# A nanobody on the ETS domain of *Helobdella robusta*: interface notes

The target is an ETS domain-containing protein from the leech *Helobdella robusta*; ETS domains are best known for binding DNA. The site treated here poses a mixed chemical problem. Greasy helix faces and an exposed tryptophan want nonpolar partners, while a glycine-rich loop offers mostly backbone, and scattered acidic and basic side chains reward or punish charge. A binder has to cover the first without mishandling the rest. All structures and binding outcomes below are computed, not measured in the laboratory.

Target sequence: GCSGQIQLWQFLLELLSDAGNSNFISWEGDGGEFKLVDPDEVARKWGEKKSKPNMNYDKLSRALRYYYDKNIMAKVQGKRYAYKFDFVGLAQALQPPSTNG

Starting nanobody (VHH): QVQLQESGGGVVGPGGSLRLACAFSGRTDGIIIIAWFRQTPGEERDFVAAITIKIGKPSYGDFVEGRFTITRDNAKNTVNLQMNFLKPEDTADYYCAAIARVSPDDLSAYWGQGTQVTVSS

Predicted starting complex, target first:
Amino acid sequence: GCSGQIQLWQFLLELLSDAGNSNFISWEGDGGEFKLVDPDEVARKWGEKKSKPNMNYDKLSRALRYYYDKNIMAKVQGKRYAYKFDFVGLAQALQPPSTNG
Amino acid sequence: QVQLQESGGGVVGPGGSLRLACAFSGRTDGIIIIAWFRQTPGEERDFVAAITIKIGKPSYGDFVEGRFTITRDNAKNTVNLQMNFLKPEDTADYYCAAIARVSPDDLSAYWGQGTQVTVSS
């Protein structure tokens, strides 16, 4: 169901999986690059998902910076509202917890 | 529950070409991305290429430099990796992986068993 456990990067990836969302978030550029075409709408949808009505792009963007240190994504330099997934980091973040060796 | 099977690996000389295939089956309607990674013994996996299944948007690792092309074949439930101008440093086990929705709020990664590519000098 709709739990509060989803991570922001997972939420963004799910939005990007549906071309019907292209008016506010879409894949652009190359190498896993995407753009928040309407960053306020993305933030509002994230707030709805997490039951946080005061969510805005400033808060969302600060949360995204956390992922830079975790190698999940990076900011695309020189492009407003553009970010890039790190697919190695994504695959690592999705590994089942019991697969340690 | 997504199952992946790689094929097309082998031995080729420098400058040669190979075409890898990743066949996916099971609950494929939730697949968001199919990606290729490669790994040499004792090293971490490198990202090679990815493609979004519904949209068809490709992306590539930096070392690819235009030499590889990832495509999807919706009729055959496969994703292919055409590898051209192969170099000895491309020698590795190549794995495909799927990032798929397993429930409305949950994603998981599924991996194939790998296919060996050897570029002999």

Numbering runs sequentially along each chain, so the nanobody positions do not follow an antibody scheme. In the starting model, binder residues Phe37, Phe47 and Ala50 pack on target Phe87, and binder Trp111 sits on target Ala91. CDR2 reaches target Trp27 and the glycine loop, and CDR3 lies along target helix residues Gln10, Leu13 and Glu14. Each variant is compared with the parent sequence, meaning the best design so far.

## The glycine loop and the CDR3 arm

The first variant combines S59R in CDR2 with R101G in CDR3. In the parent sequence, binder Ser59 packs on target Gly31, and binder Arg101 hydrogen-bonds to target Ser17. The pair is a far poorer predicted binder, so neither substitution is carried forward. The model places both new residues too uncertainly for their contacts to be read, which leaves the cause open and the two effects unseparated.

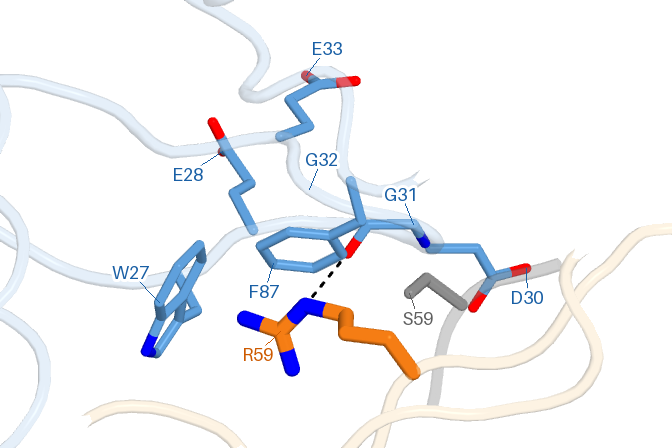
Close-up of S59R beside target Trp27, Gly31 and Phe87, with the old side chain gray, the new one orange and the target's residues blue. The close-ups each come from a single predicted structure, whose polar contacts are dashed; the text goes by what most predictions agree on, which may be fewer bonds.

The next variant carries D105S and L107M, both in CDR3. Binder Asp105 forms a salt bridge with target Lys49 but also lies near the like charge of target Glu14; binder Leu107 packs on target Gln10, Leu13 and Glu14. This variant outperforms the parent sequence in silico, and both substitutions are carried forward. Ser105 now hydrogen-bonds to the backbone of target Gly4 and packs on target Ile6, while Met107 keeps its old contacts and adds target Leu94. Relief of the repulsion from Glu14 may contribute, though the two changes are not tested apart.

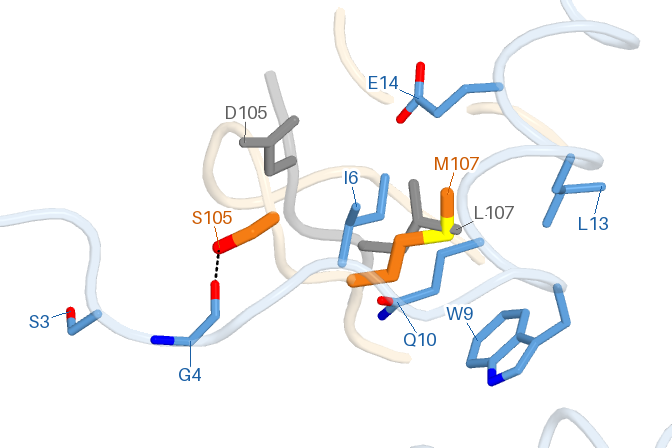
Close-up of D105S and L107M, with target Gly4, Ile6, Gln10, Leu13 and Glu14.

D106R then reverses a charge in CDR3, where binder Asp106 only grazes target Gln10. Predicted affinity is essentially unchanged, and the parent sequence keeps Asp106. Arg106 touches Gln10 just as lightly, and Met107 loses its packing on target Leu94. A side chain with so little contact probably has little influence, whatever its charge.

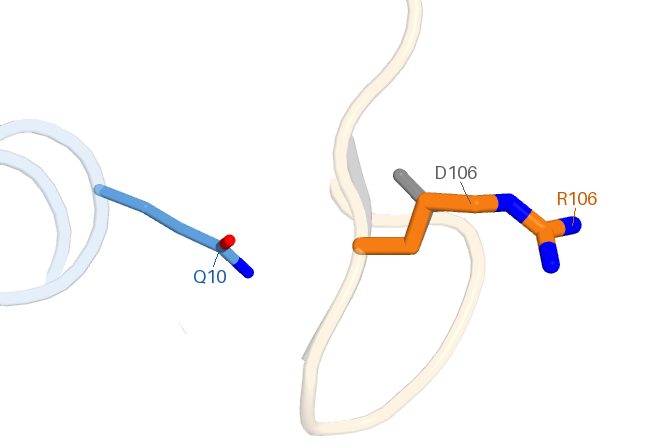
Close-up of D106R near target Gln10.

Another CDR3 pair is R101G with D106T. In this parent sequence, binder Arg101 forms a salt bridge with target Glu14, and Asp106 again makes slight contact with target Gln10. The double variant underperforms in silico and is dropped. Gly101 has no steady contact with the target, whereas Thr106 still brushes Gln10. Losing the positive charge opposite Glu14 is a plausible reason, but the pairing stops short of proving it.

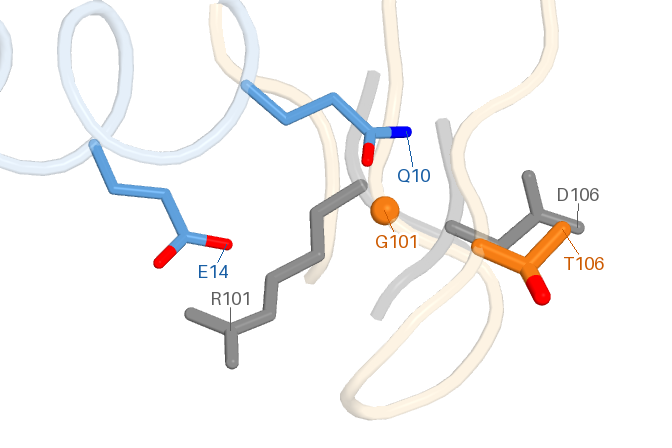
Close-up of R101G and D106T, with target Gln10 and Glu14.

## Around target Trp27

The following variant joins K57H in CDR2 to R101K in CDR3. Binder Lys57 packs on target Trp27 and hydrogen-bonds to the backbone of target Gly29, while binder Arg101 holds its salt bridge with target Glu14. Predicted affinity increases, and His57 and Lys101 both enter the parent sequence. His57 still packs on Trp27 but gives up the bond to Gly29; Lys101 preserves the salt bridge. An aromatic ring against Trp27 may help, although this variant alone cannot divide the credit.

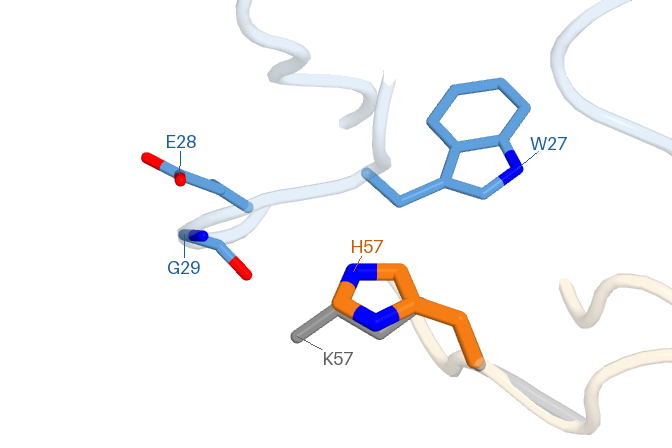
Close-up of K57H, with target Trp27, Glu28 and Gly29.

I33T changes a CDR1 residue at the center of the nonpolar surface, where binder Ile33 packs on target Leu13, Trp27 and Phe87. It is a poorer predicted binder, and Ile33 stays. Thr33 makes only light contact with Leu13 and Phe87, and none is listed with Trp27. The likely reason is that a smaller, more polar side chain covers this greasy surface less well.

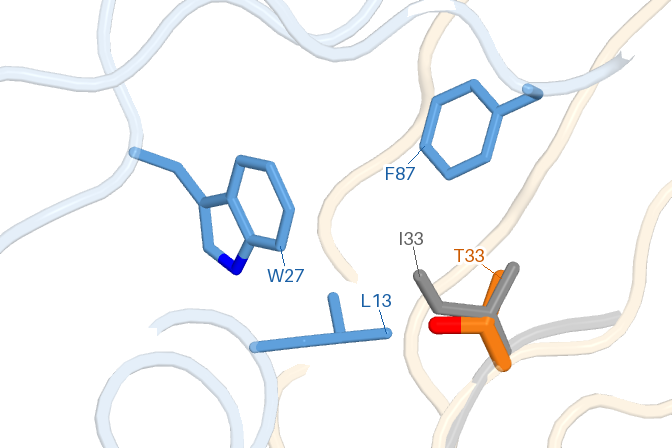
Close-up of I33T, with target Leu13, Trp27 and Phe87.

K101R and S105T come together in CDR3. Binder Lys101 has its salt bridge with target Glu14, and binder Ser105 lightly touches target Gly4, Gln5, Ile6 and Gln10. The result is level with the parent sequence, which is retained. Arg101 makes the same salt bridge, and Thr105 packs on Gly4 and Ile6, while binder Ile32 loses its packing on target Ser17. Keeping the positive charge fits the lack of change.

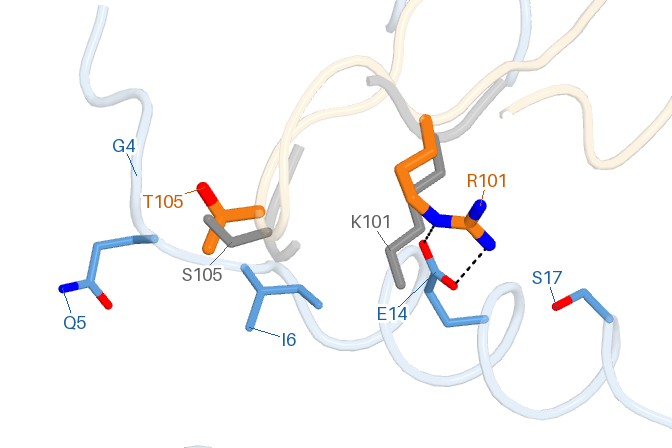
Close-up of K101R and S105T, with target Gly4, Ile6 and Glu14.

In CDR2, T52M and H57W both alter residues that pack on target Trp27. Together they leave predicted affinity about where it was, and neither is carried forward. Met52 adds target Ser17 to its Trp27 contact, and Trp57 adds target Glu28. Meanwhile binder Ile32 loses Ser17 and binder Ile33 loses Trp27. Larger side chains gain contact locally, but these losses next door may offset it.

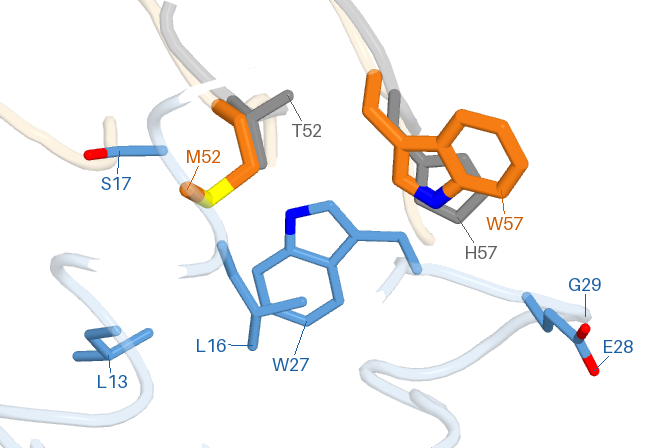
Close-up of T52M and H57W, with target Ser17, Trp27 and Glu28.

## The helix faces at target Leu13 and Leu94

I32S in CDR1 is paired with M107N in CDR3. Binder Ile32 packs on target Leu13 and Ser17; binder Met107 packs on target Gln10, Leu13, Glu14 and Leu94. The pair underperforms the parent sequence in silico, so Ile32 and Met107 remain. Ser32 merely grazes its former partners, and Asn107 hydrogen-bonds to and packs on Gln10 while losing the other three. Two nonpolar side chains give way to polar ones, which probably costs hydrophobic contact, but the share due to each is unknown.

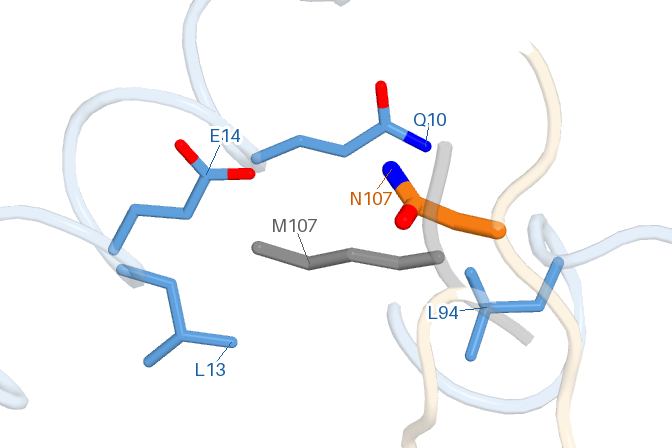
Close-up of M107N, with target Gln10, Leu13, Glu14 and Leu94.

A109I is a single substitution near the end of CDR3, where binder Ala109 packs on target Ala91 and Leu94. It is a better predicted binder, and Ile109 joins the parent sequence. The new side chain keeps both contacts and extends to target Gln95, although Met107 no longer packs on Leu94. The gain plausibly comes from a larger nonpolar side chain covering more of this helix end.

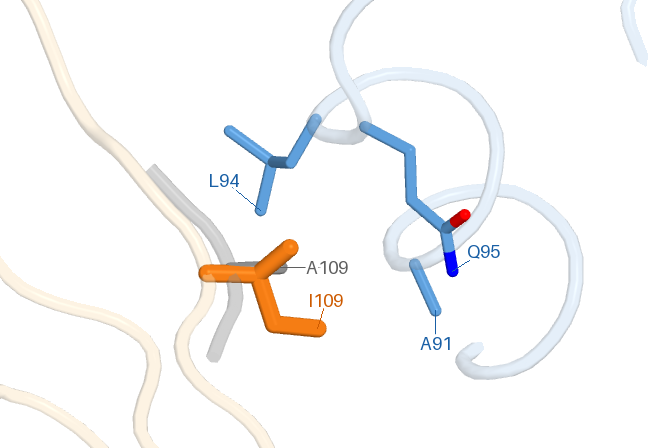
Close-up of A109I, with target Ala91, Leu94 and Gln95.

I55Y in CDR2 is combined with I109H in CDR3. Binder Ile55 packs on target Ala19, and binder Ile109 packs on target Ala91, Leu94 and Gln95. Predicted affinity decreases sharply, and both isoleucines stay. Tyr55 actually gains target Trp27, and His109 hydrogen-bonds to the backbone of Leu94 and Gln95 but loses Ala91. Putting a more polar side chain on a nonpolar patch may hurt, yet the contacts do not account for so large a drop, nor do they separate the two changes.

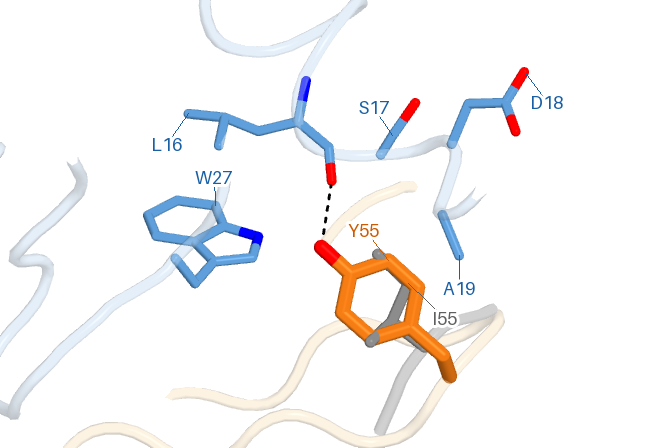
Close-up of I55Y, with target Ser17, Ala19 and Trp27.

## The Ser17 edge and the N-terminal loop

K54R swaps one basic side chain for another in CDR2, where binder Lys54 only skims target Ser17. The variant performs on a par with the parent sequence, which keeps Lys54. Arg54 makes the same faint contact. With charge preserved and so little touching, a small effect is unsurprising.

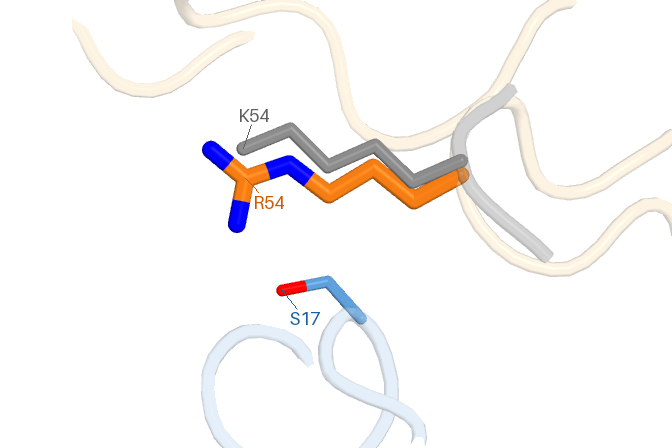
Close-up of K54R near target Ser17.

I32L alters the CDR1 side chain that packs on target Ser17. There is no meaningful shift in predicted affinity, and Ile32 is retained. Leu32 packs on Ser17 as before. The two side chains are alike in size and polarity, which probably explains the tie.

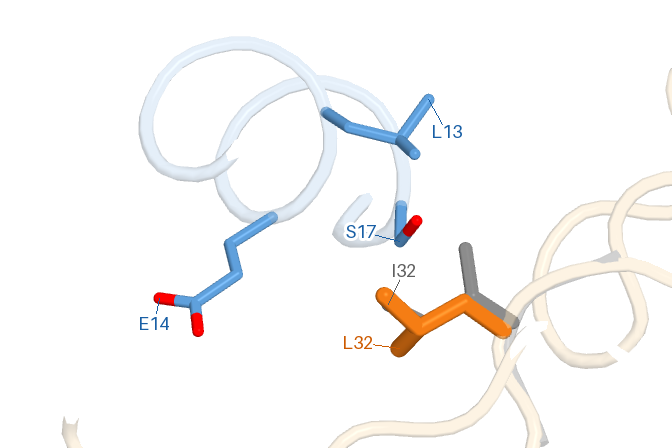
Close-up of I32L, with target Leu13, Glu14 and Ser17.

S105T and D106R change neighboring CDR3 residues. Binder Ser105 lightly touches target Gly4, Gln5, Ile6 and Gln10, and binder Asp106 just reaches Gln10. The double variant neither outperforms nor underperforms the parent sequence by any clear margin, and it is set aside. Thr105 packs on Gly4 and Ile6, Arg106 still only brushes Gln10, and binder Ile99 gains target Leu90. These added contacts bring no visible benefit, and the model does not show why.

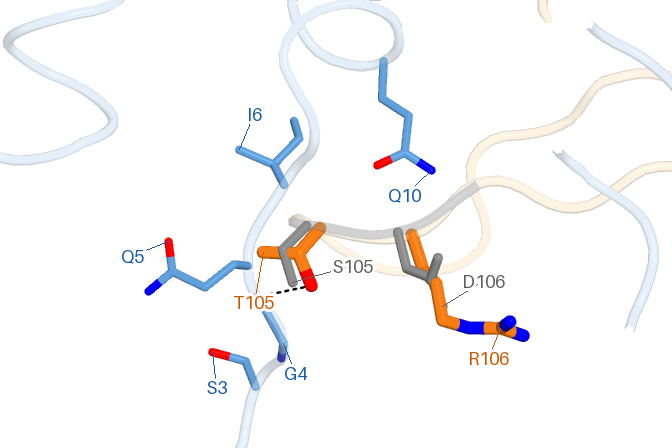
Close-up of S105T and D106R, with target Gly4, Ile6 and Gln10.

D106R also appears alone on the parent sequence containing Ile109, again replacing an aspartate with slight contact to target Gln10. It ranks as an equal in silico, and Asp106 stays. Arg106 has no steady contact with the target, consistent with a position at the margin of the interface.

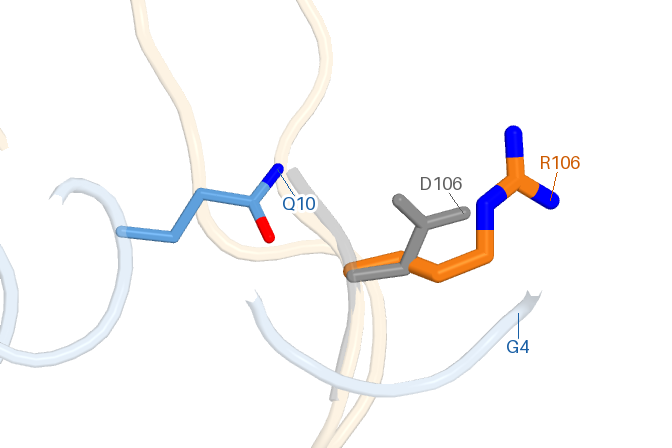
Close-up of D106R, with target Gly4 and Gln10.

I32L and T52I together place new nonpolar side chains in CDR1 and CDR2. Binder Ile32 packs on target Ser17, and binder Thr52 on target Trp27. Predicted affinity holds steady, so the parent sequence is unchanged. Leu32 keeps Ser17, Ile52 touches both Ser17 and Trp27, and binder Ile33 gains target Leu13. The extra contacts are not matched by a better prediction, for no evident reason.

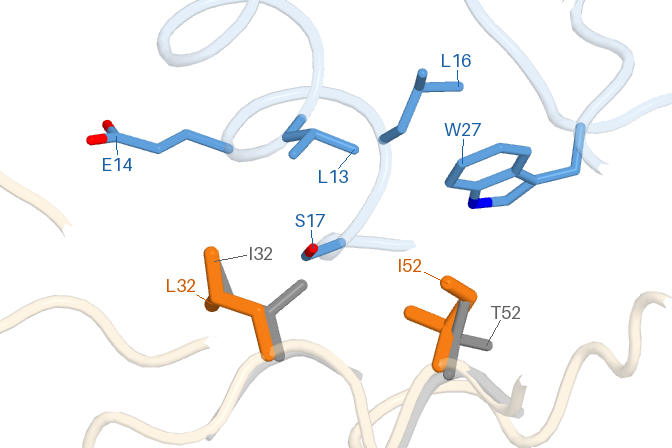
Close-up of I32L and T52I, with target Leu13, Ser17 and Trp27.

S105T by itself adds a methyl group where binder Ser105 makes light contact with target Gly4, Gln5, Ile6 and Gln10. As a predicted binder it is equivalent to the parent sequence, and Ser105 is kept. Thr105 packs on Gly4. The side chains are similar in size and both carry a hydroxyl, so a small effect is reasonable.

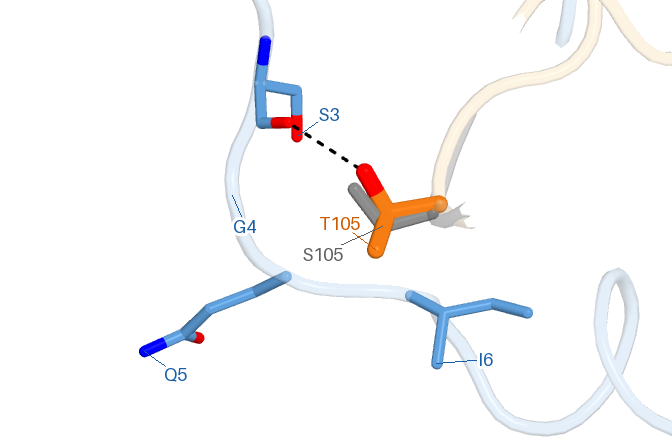
Close-up of S105T, with target Gly4, Gln5 and Ile6.

T52I, tested alone, replaces the CDR2 threonine that packs on target Trp27. The outcome is again about even, and Thr52 stays. Ile52 holds Trp27 and adds target Ser17. Around it, binder Ile33 gains target Leu13 but loses Phe87, Ile32 loses Ser17, and Ile109 loses Gln95. Gains and losses may roughly cancel.

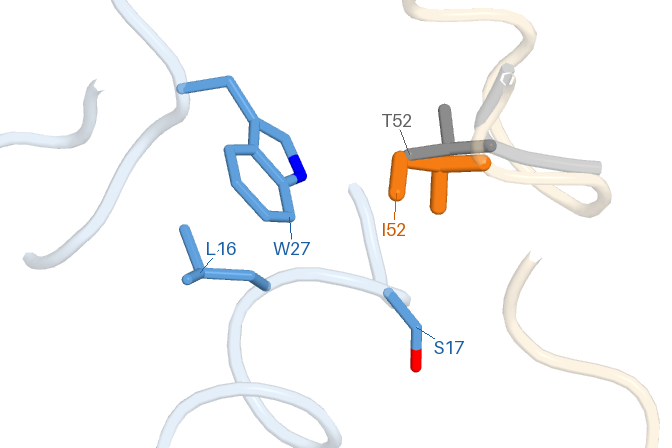
Close-up of T52I, with target Leu16, Ser17 and Trp27.

K54R and S105T are then combined. Binder Lys54 skims target Ser17, and binder Ser105 lightly touches the target's N-terminal loop and Gln10. Predicted affinity does not move appreciably, and neither substitution is adopted. Arg54 repeats the faint Ser17 contact, while Thr105 packs on target Gly4. Both swaps preserve the general character of the side chain, in keeping with the result.

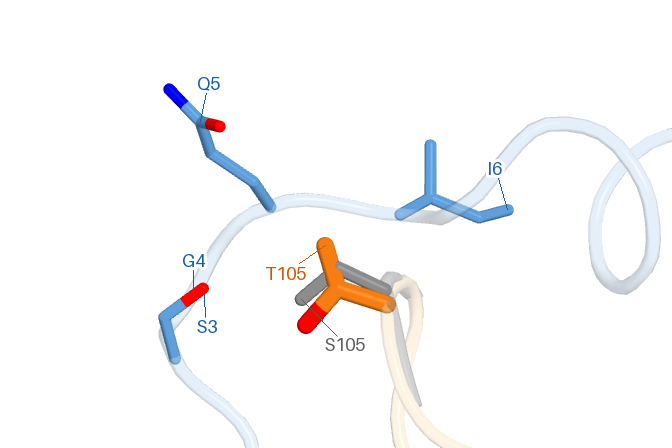
Close-up of S105T, with target Gly4, Gln5 and Ile6.

## The resulting interface

The best design overall is the parent sequence with Ile109. It differs from the starting nanobody by K57H, R101K, D105S, L107M and A109I, and it is a far better predicted binder than that start, with a confidently modelled interface.

Final design: QVQLQESGGGVVGPGGSLRLACAFSGRTDGIIIIAWFRQTPGEERDFVAAITIKIGHPSYGDFVEGRFTITRDNAKNTVNLQMNFLKPEDTADYYCAAIAKVSPSDMSIYWGQGTQVTVSS

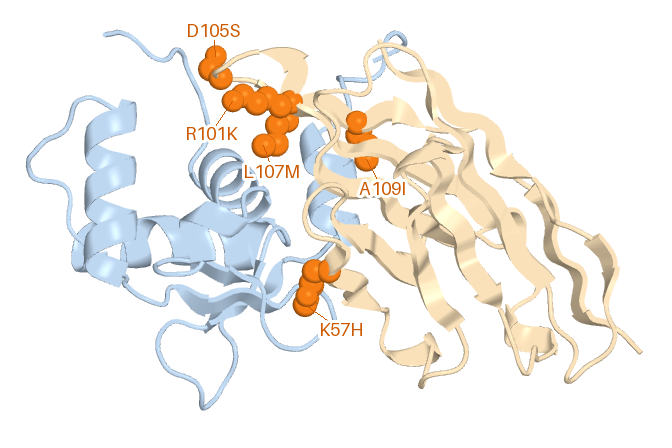
The whole final complex, with the target pale blue, the binder pale orange and the side chains that differ from the start shown as orange spheres.

## What this target wants from a binder

The predictions favor a nonpolar core. Binder position 33 needs a full-sized greasy side chain against target Trp27 and Phe87; threonine there is predicted to weaken binding. Position 109 favors isoleucine over alanine at target Ala91 and Leu94, the clearest single gain. Histidine there is suspect, but it was tested only alongside I55Y. Position 107 suits methionine along target Gln10, Leu13 and Glu14, while asparagine belongs to a losing pair. Position 32 tolerates isoleucine or leucine, with serine in doubt for the same reason. Unvaried Phe37, Phe47, Ala50 and Trp111 complete this nonpolar surface.

Around it, charge matters by location. Position 101 should probably stay basic to face target Glu14: lysine and arginine both keep the salt bridge, and both variants with glycine fare worse, though always with a second change. At position 105, a small hydroxyl side chain suits the N-terminal loop. Serine arrives in an improved pair, and threonine performs equally; aspartate near Glu14 looks less attractive.

Near target Trp27, position 57 accepts histidine and, in a neutral pair, tryptophan, while position 52 accepts threonine or isoleucine. Extra bulk there brings no predicted gain. Positions 54 and 106 make little contact, and the changes tried there alone make little difference. Arginine at position 59, by the glycine loop, is best treated with caution, since it appears only in a strongly unfavorable pair. More contacts do not guarantee a better prediction; what counts more is keeping nonpolar side chains on the greasy helix faces and a positive charge opposite Glu14.